The starting design is an antibody Fv that sits against a largely helical face of a bacteriocin immunity protein from Streptococcus.

Target: MEELLIESLYNLILEKDITDDERLILIRFKNLIKDDTNQGRIIIDLSENIRLLSVENISKGKTLSPKIAEFYKKISKYSEQKKNIARGIVSLGVIR

Starting design: VH: EVQLQESGPSLVKPSQTLSLTCSVTGDSYTEELWSWIRKFPGNKLEYMGYIFFNGNTNYHPSLKSRISITRDTSKNQHYLQLSSVTTEDTATYYCANLLNFYWGEGTLVTVSA VL: DIVLTQSPATLSVTPGDSVSLSCRASQSLIMFLHWYQQKSHESPRLLIKYSSKLASGIPSRFSGSGSGTDFTLSINSVETEDFGMYFCQQQGREFVTFGGGTKLEIK

Computed backbone of the complex, before any changes:
Amino acid sequence: MEELLIESLYNLILEKDITDDERLILIRFKNLIKDDTNQGRIIIDLSENIRLLSVENISKGKTLSPKIAEFYKKISKYSEQKKNIARGIVSLGVIR
Amino acid sequence: EVQLQESGPSLVKPSQTLSLTCSVTGDSYTEELWSWIRKFPGNKLEYMGYIFFNGNTNYHPSLKSRISITRDTSKNQHYLQLSSVTTEDTATYYCANLLNFYWGEGTLVTVSA
Amino acid sequence: DIVLTQSPATLSVTPGDSVSLSCRASQSLIMFLHWYQQKSHESPRLLIKYSSKLASGIPSRFSGSGSGTDFTLSINSVETEDFGMYFCQQQGREFVTFGGGTKLEIK
């Protein structure tokens, strides 16, 4: 799963139909991956960075590019799953 | 190994245009962002703007009416022009690639009559 | 613009002291906060990248921590070569900005 998300990141950097702000976020995280082996943490942090850009865009009357919005949905779903596991969310495991 | 070197006049008169060149060696010019930064007397740093590999530029709003960043990819050079300078534009000017943490050596430009 | 507030503005210490320098961001940066040292007549020297990763060739007495809005550069047992200016720089939001700097000087 992490490898597929990272591959999507690399492919999106080359997309014509994303903004420079979006591309720069992706490039910064690509460069971070070169320096760090904790891909799960990197994906969580990437999701937060794109969320913050989305909030900033709303104040400027903008929205995320469609391909970035689609990617964001995938990484935020992954990020929520990783956060739930790290927090030890027991309601699902206790009910069995 | 990437090296950046600024060049240009060290003295510019008020109301003139400040023009600097950044020469880049040891790098492929793909998916890169090239920036200009200046350091004022008193050690305040100001990010002036950038040119992205696709040719798009982004300038600090306070400089937007006076600044132009351009490039010549065949020479591995990019350029800063700052028009209508005053003595408040006296600073050490750096070119940089902050995505990869490369800085030029810096060049002092004094604006004086 | 994202404001980076560095404190203290000046820090006077004796070699061998351990110090912490603060950088506070006006908005969350996550971890895209970098630390530089700059000595007189030199280019900025990268010390810490991405809040906490030691840059290549930097002594291990330097370390960084923090995320979001509050970031710290620590120097364990300051050496005479460490005196100079220290800047934080953000690359996580909008337009790149720098802190005002902390001058580390001999007491």

H: and L: mark the antibody's heavy and light chains, and unprefixed residues belong to the target; numbering is sequential along each chain. The heavy chain covers Asp20, Arg23, Leu24 and Ile27, both chains meet Arg28, and the light chain continues across Leu32 and Asp35 to the helix bearing Asp45 and Glu56. Every structure is predicted, and every effect comes from comparing computed interfaces rather than from experiment.

## Step 1: Light positions 31, 50 and 91

In the presence of L:Met31→Tyr, L:Tyr50→Ser and L:Gln91→Met, predicted binding appears greatly diminished. Originally, the methionine and tyrosine cover Leu32 while the glutamine lies against Arg28. The variant cannot be placed reliably, so its contacts offer no explanation. The starting design remains the running best.

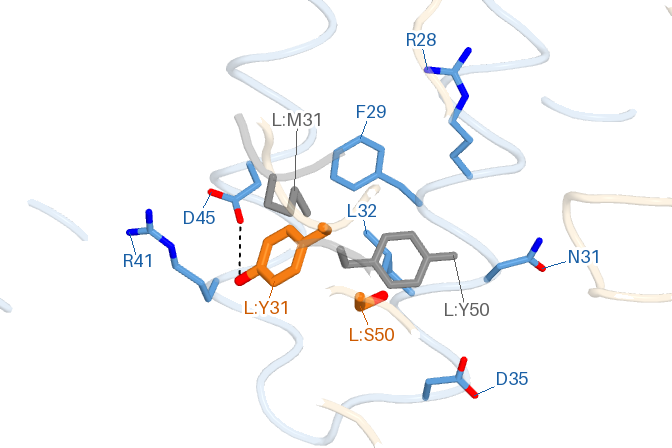
L:Met31→Tyr and L:Tyr50→Ser near Leu32 and Asp35, with old side chains gray, new ones orange and target residues blue. Dashes in these pictures mark polar contacts in a single prediction; some don't hold up in repeat predictions, and the text doesn't count them.

## Step 2: Light position 30

Once L:Ile30→Phe is made, the predicted interaction is strengthened. This CDR-L1 residue keeps Asp45, Glu48 and Asn49 and now reaches Leu52. The added hydrophobic contact plausibly outweighs L:Lys53 losing its hold on Asp35. The mutation is kept.

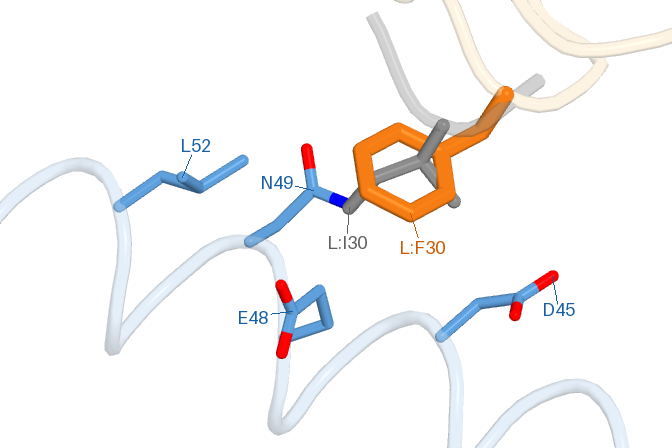
L:Ile30→Phe beside Asp45, Glu48, Asn49 and Leu52.

## Step 3: Heavy 100 and light 30

The variant with H:Asn100→Asp and L:Phe30→Pro is predicted to bind worse. The aspartate gains a hydrogen bond to Asn31, but the compact proline retains only Asn49 of the ring's partners, which may be the greater cost. Neither is kept.

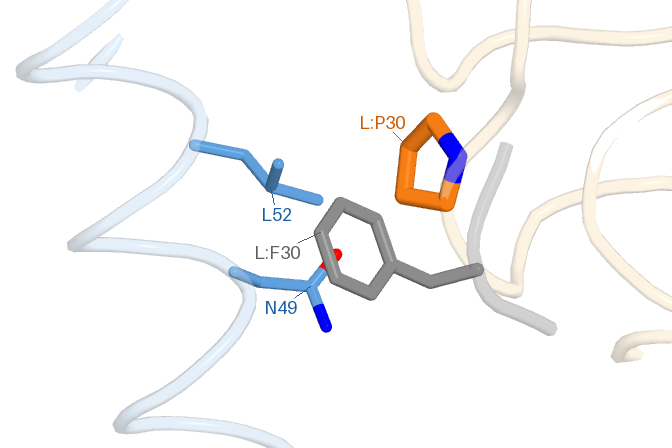
L:Phe30→Pro near Asn49 and Leu52, with the old binder overlaid on the new pose.

## Step 4: CDR-H2 and light 92

In the presence of H:Tyr50→Val, H:Phe53→Gln and L:Gly92→Tyr, predicted binding appears diminished. The heavy chain gives up its ring against Arg23 and a hydrogen bond to Asp20. L:Tyr92 settles on Asn49 while L:Phe30 loses Asn49 and Asp45, suggesting that the rings compete for space. The running best stands.

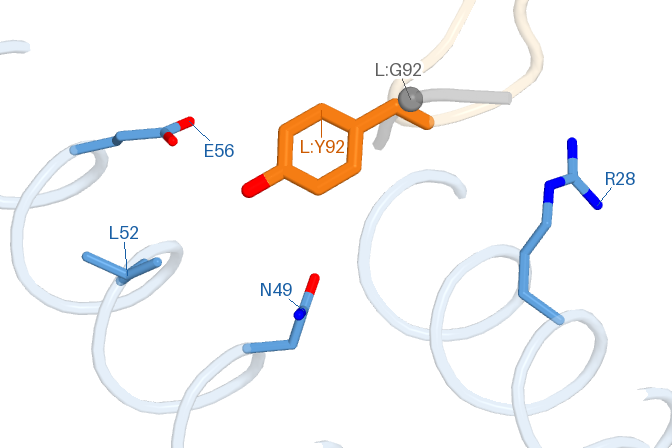
L:Gly92→Tyr near Arg28, Asn49, Leu52 and Glu56.

## Step 5: Light positions 91 and 92

Once L:Gln91→Glu and L:Gly92→Leu are made, the modelled interaction is strengthened. Position 91 keeps its contacts with Arg28 but now offers a complementary charge. The backbones of L:Leu92 and L:Arg93 also hydrogen-bond to that arginine, so CDR-L3 seems better seated around it. Both mutations carry forward, their contributions unseparated.

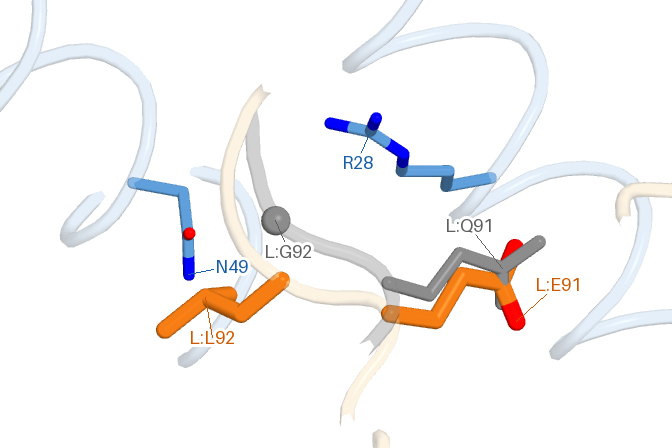
L:Gln91→Glu and L:Gly92→Leu beside Arg28 and Asn49.

## Step 6: Heavy 52 and light 92

The variant with H:Phe52→Leu and L:Leu92→Tyr is expected to bind worse. The phenylalanine spans Asp20, Arg23, Leu24 and Ile27, whereas leucine reaches only Asp20. L:Tyr92 hydrogen-bonds to Asn49, but L:Phe30 again loses Asp45. Either loss could matter, and both mutations are dropped.

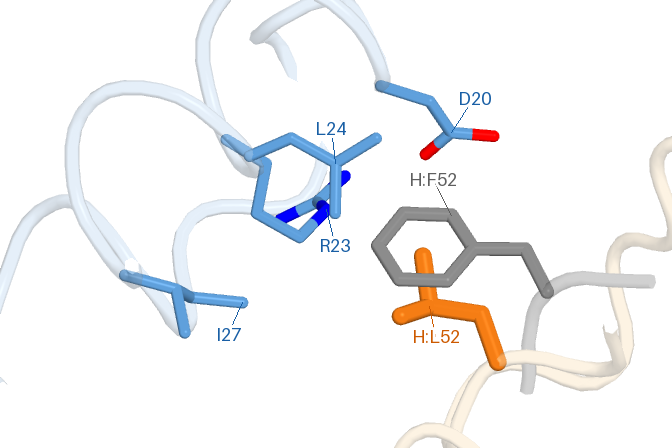
H:Phe52→Leu beside Asp20, Arg23, Leu24 and Ile27.

## Step 7: Light positions 29, 51 and 94

In the presence of L:Leu29→Val, L:Ser51→Ile and L:Glu94→Asp, predicted binding appears enhanced. Positions 29 and 51 make no lasting target contact before or after. The shorter acid at 94 no longer crowds Asp21 in this model, perhaps easing repulsion. Meanwhile, H:Glu31 pairs with Lys30 and H:Leu99 gains Ile27. All three mutations join the running best.

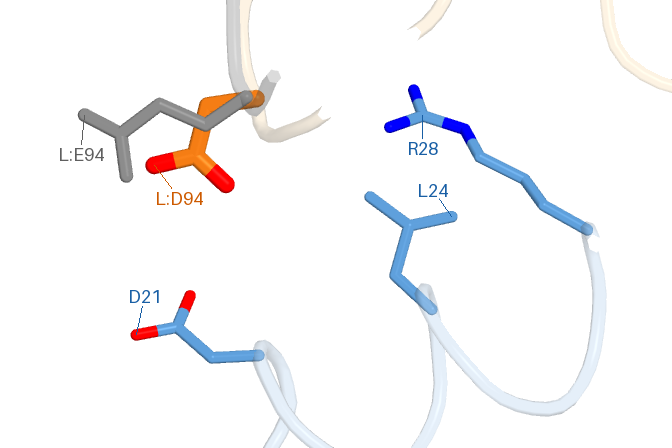
L:Glu94→Asp near Asp21, Leu24 and Arg28.

## Step 8: Heavy position 31

Once H:Glu31→Asp is made, the predicted interaction stays about as in the running best. The shorter side chain loses both Ile27 and the salt bridge to Lys30, suggesting that these CDR-H1 contacts contribute little. Glutamate stays.

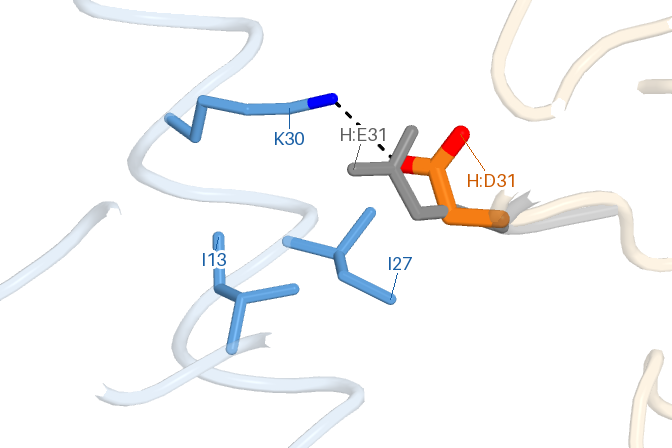
H:Glu31→Asp near Ile13, Ile27 and Lys30.

## Step 9: Heavy 33, light 32 and 50

The variant with H:Leu33→Phe, L:Phe32→Met and L:Tyr50→His is predicted to bind about equally well. H:Phe33 extends beyond Leu24 to Asp20, Arg23 and Ile27, but neighbouring rings lose Arg23 and Ile27, so coverage may simply be redistributed. Methionine preserves the phenylalanine's contacts, while histidine keeps Leu32 and hydrogen-bonds to Asp35. None is adopted.

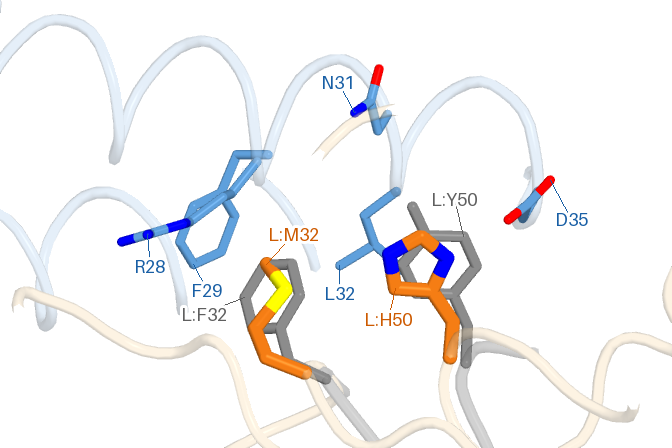
L:Tyr50→His and L:Phe32→Met along Arg28, Phe29, Asn31, Leu32 and Asp35.

## Step 10: Light positions 30 and 94

In the presence of L:Phe30→Ser and L:Asp94→Thr, predicted binding appears diminished. Threonine gains hydrogen bonds to Asp21 and packing against Asp20 and Leu24, but serine trades the ring's broad contact for a hydrogen bond to Asn49. As in step 3, new polar bonds seem not to make up for lost packing. Both are discarded.

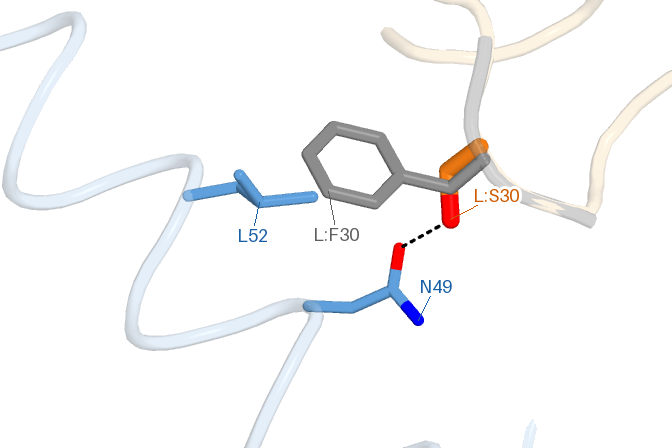
L:Phe30→Ser near Asn49 and Leu52, with the old binder overlaid on the new pose.

## Step 11: Heavy 99 and light 93

Once H:Leu99→Arg and L:Arg93→Thr are made, the predicted interaction is severely undermined. H:Arg99 preserves the leucine's contacts in CDR-H3, though its charge may sit poorly against Leu24 and Ile27. Threonine forfeits L:Arg93's packing on Ile25, hydrogen bonds to Arg28 and Asn49, and salt bridge with Glu56. That loss is the likelier cause, and neither mutation is kept.

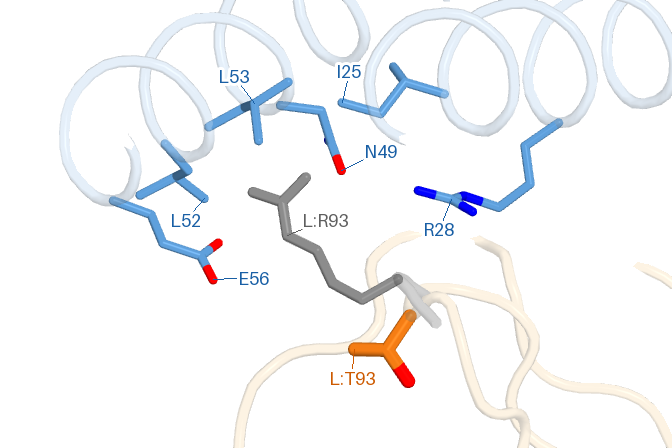
L:Arg93→Thr near Ile25, Arg28, Asn49 and Glu56.

## Step 12: Light positions 32 and 50

The variant with L:Phe32→Val and L:Tyr50→Phe is expected to bind far worse. Valine only grazes Arg28 and Asn49, abandoning Phe29 and Leu32, while position 50, without its hydroxyl, loses Asp35. Neighbouring contacts with Leu32 and Asp35 also vanish, suggesting that the whole patch loosens. The running best stands.

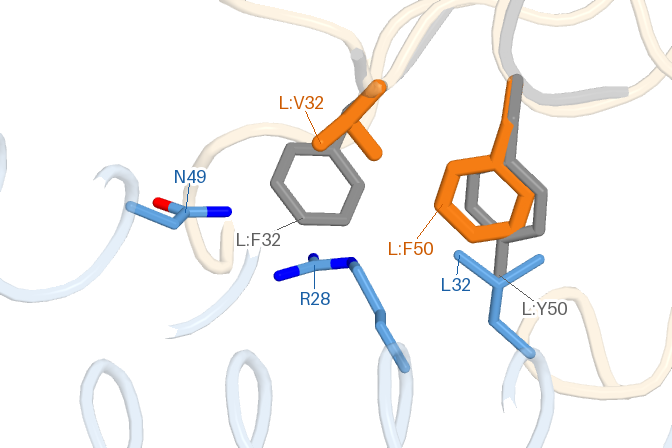
L:Tyr50→Phe and L:Phe32→Val near Arg28, Leu32 and Asn49, with the old binder overlaid on the new pose.

## Step 13: Light position 32

In the presence of L:Phe32→Met alone, predicted binding appears essentially unaffected. Methionine reaches Arg28, Phe29 and Leu32 just as the ring does, so this CDR-L1 site seems to need hydrophobic reach more than aromaticity. Phenylalanine stays.

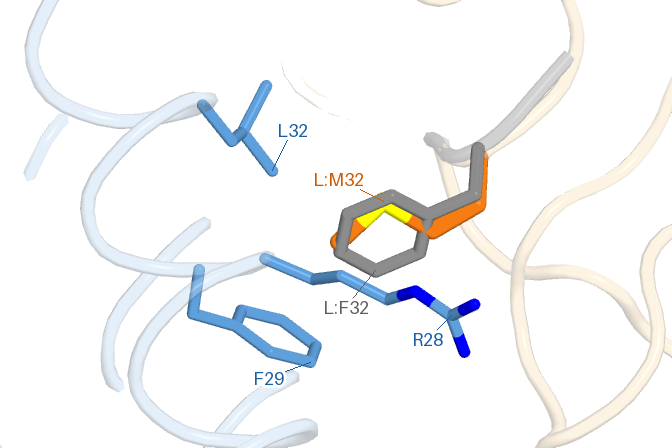
L:Phe32→Met against Arg28, Phe29 and Leu32.

## Step 14: Light positions 91 and 94

Once L:Glu91→Leu and L:Asp94→Gly are made, the modelled interaction is undermined. Leucine keeps the backbone hydrogen bond to Arg28 but cannot form the salt bridge that glutamate makes in the running best. Glycine removes another nearby acid and may loosen the loop. Poorer charge matching is a plausible cause, and both are dropped.

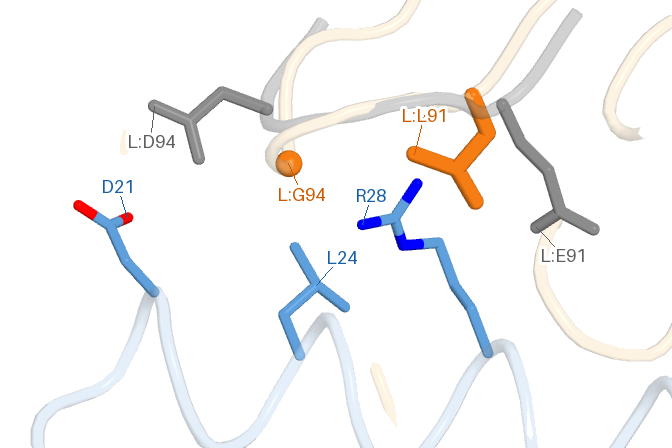
L:Glu91→Leu and L:Asp94→Gly near Asp21, Leu24 and Arg28.

## Step 15: Light positions 53 and 92

The variant with L:Lys53→Phe and L:Leu92→Thr is predicted to bind better. In CDR-L2, the ring gives up a hydrogen bond to the Asp35 backbone but lies across both Asp35 and Asp36. Threonine, like leucine, only brushes Arg28 and Asn49. The wider packing may explain the gain, though it is not tested alone. Both are kept.

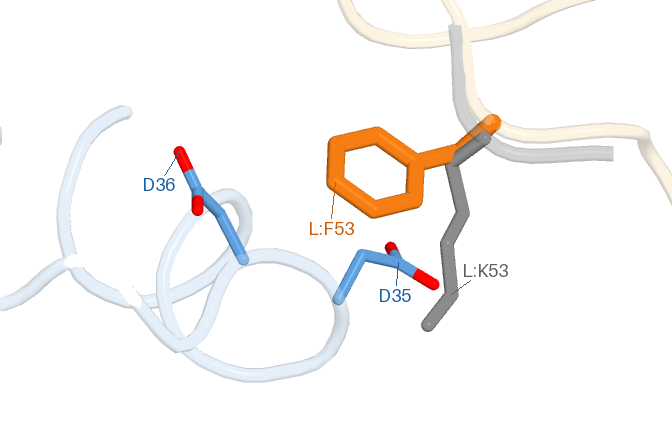
L:Lys53→Phe beside Asp35 and Asp36.

## Step 16: Light position 30

In the presence of L:Phe30→Trp, predicted binding appears greatly diminished. Tryptophan keeps Glu48, Asn49 and Leu52 but loses Asp45. That change hardly explains so large a drop, though the bulkier ring may fit poorly. Phenylalanine stays.

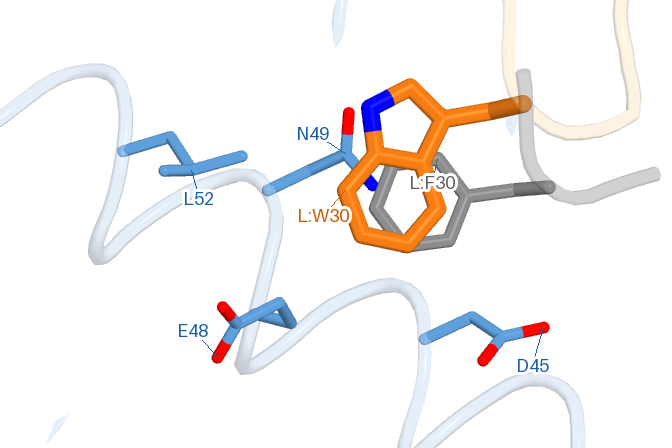
L:Phe30→Trp beside Asp45, Glu48, Asn49 and Leu52.

## What the target wants

The best design overall comes from step 15 and is predicted to bind far better than the start, in a confidently modelled pose. It retains the original heavy chain and carries L:Val29, L:Phe30, L:Ile51, L:Phe53, L:Glu91, L:Thr92 and L:Asp94.

Final design: VH: EVQLQESGPSLVKPSQTLSLTCSVTGDSYTEELWSWIRKFPGNKLEYMGYIFFNGNTNYHPSLKSRISITRDTSKNQHYLQLSSVTTEDTATYYCANLLNFYWGEGTLVTVSA VL: DIVLTQSPATLSVTPGDSVSLSCRASQSVFMFLHWYQQKSHESPRLLIKYISFLASGIPSRFSGSGSGTDFTLSINSVETEDFGMYFCQQETRDFVTFGGGTKLEIK

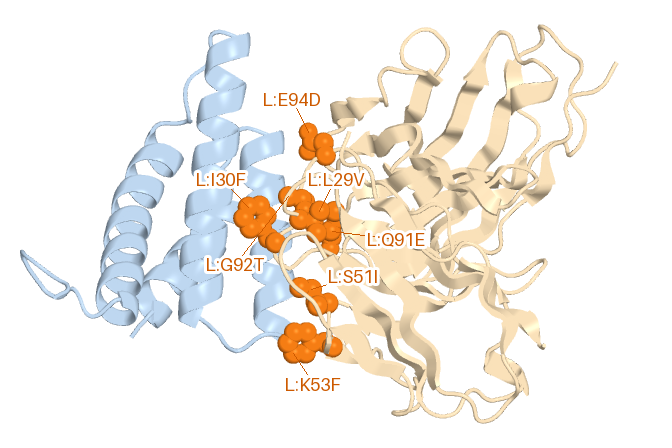
The whole final complex, with the target pale blue, the binder pale orange and side chains changed from the start as orange spheres.

The predictions favor well-fitted packing, even against this target's charged residues. The clearest case is phenylalanine at L:30, spanning Asp45 to Leu52. At L:32, phenylalanine or methionine covers Phe29 and Leu32. Mostly on the evidence of combined mutations, they also favor phenylalanine at H:52 over Leu24 and Ile27, phenylalanine at L:53 over Asp35 and Asp36, and a ring with a polar group at L:50.

Around Arg28, they favor glutamate at L:91 and arginine at L:93, although only their backbone hydrogen bonds to it persist in the final model. L:Asp94 ends up near Asp21 again, so that repulsion may be unresolved.

The predictions argue against tryptophan at L:30 and, less directly, against small residues at L:30 or L:32, tyrosine at L:92, and trading broad packing for an isolated hydrogen bond.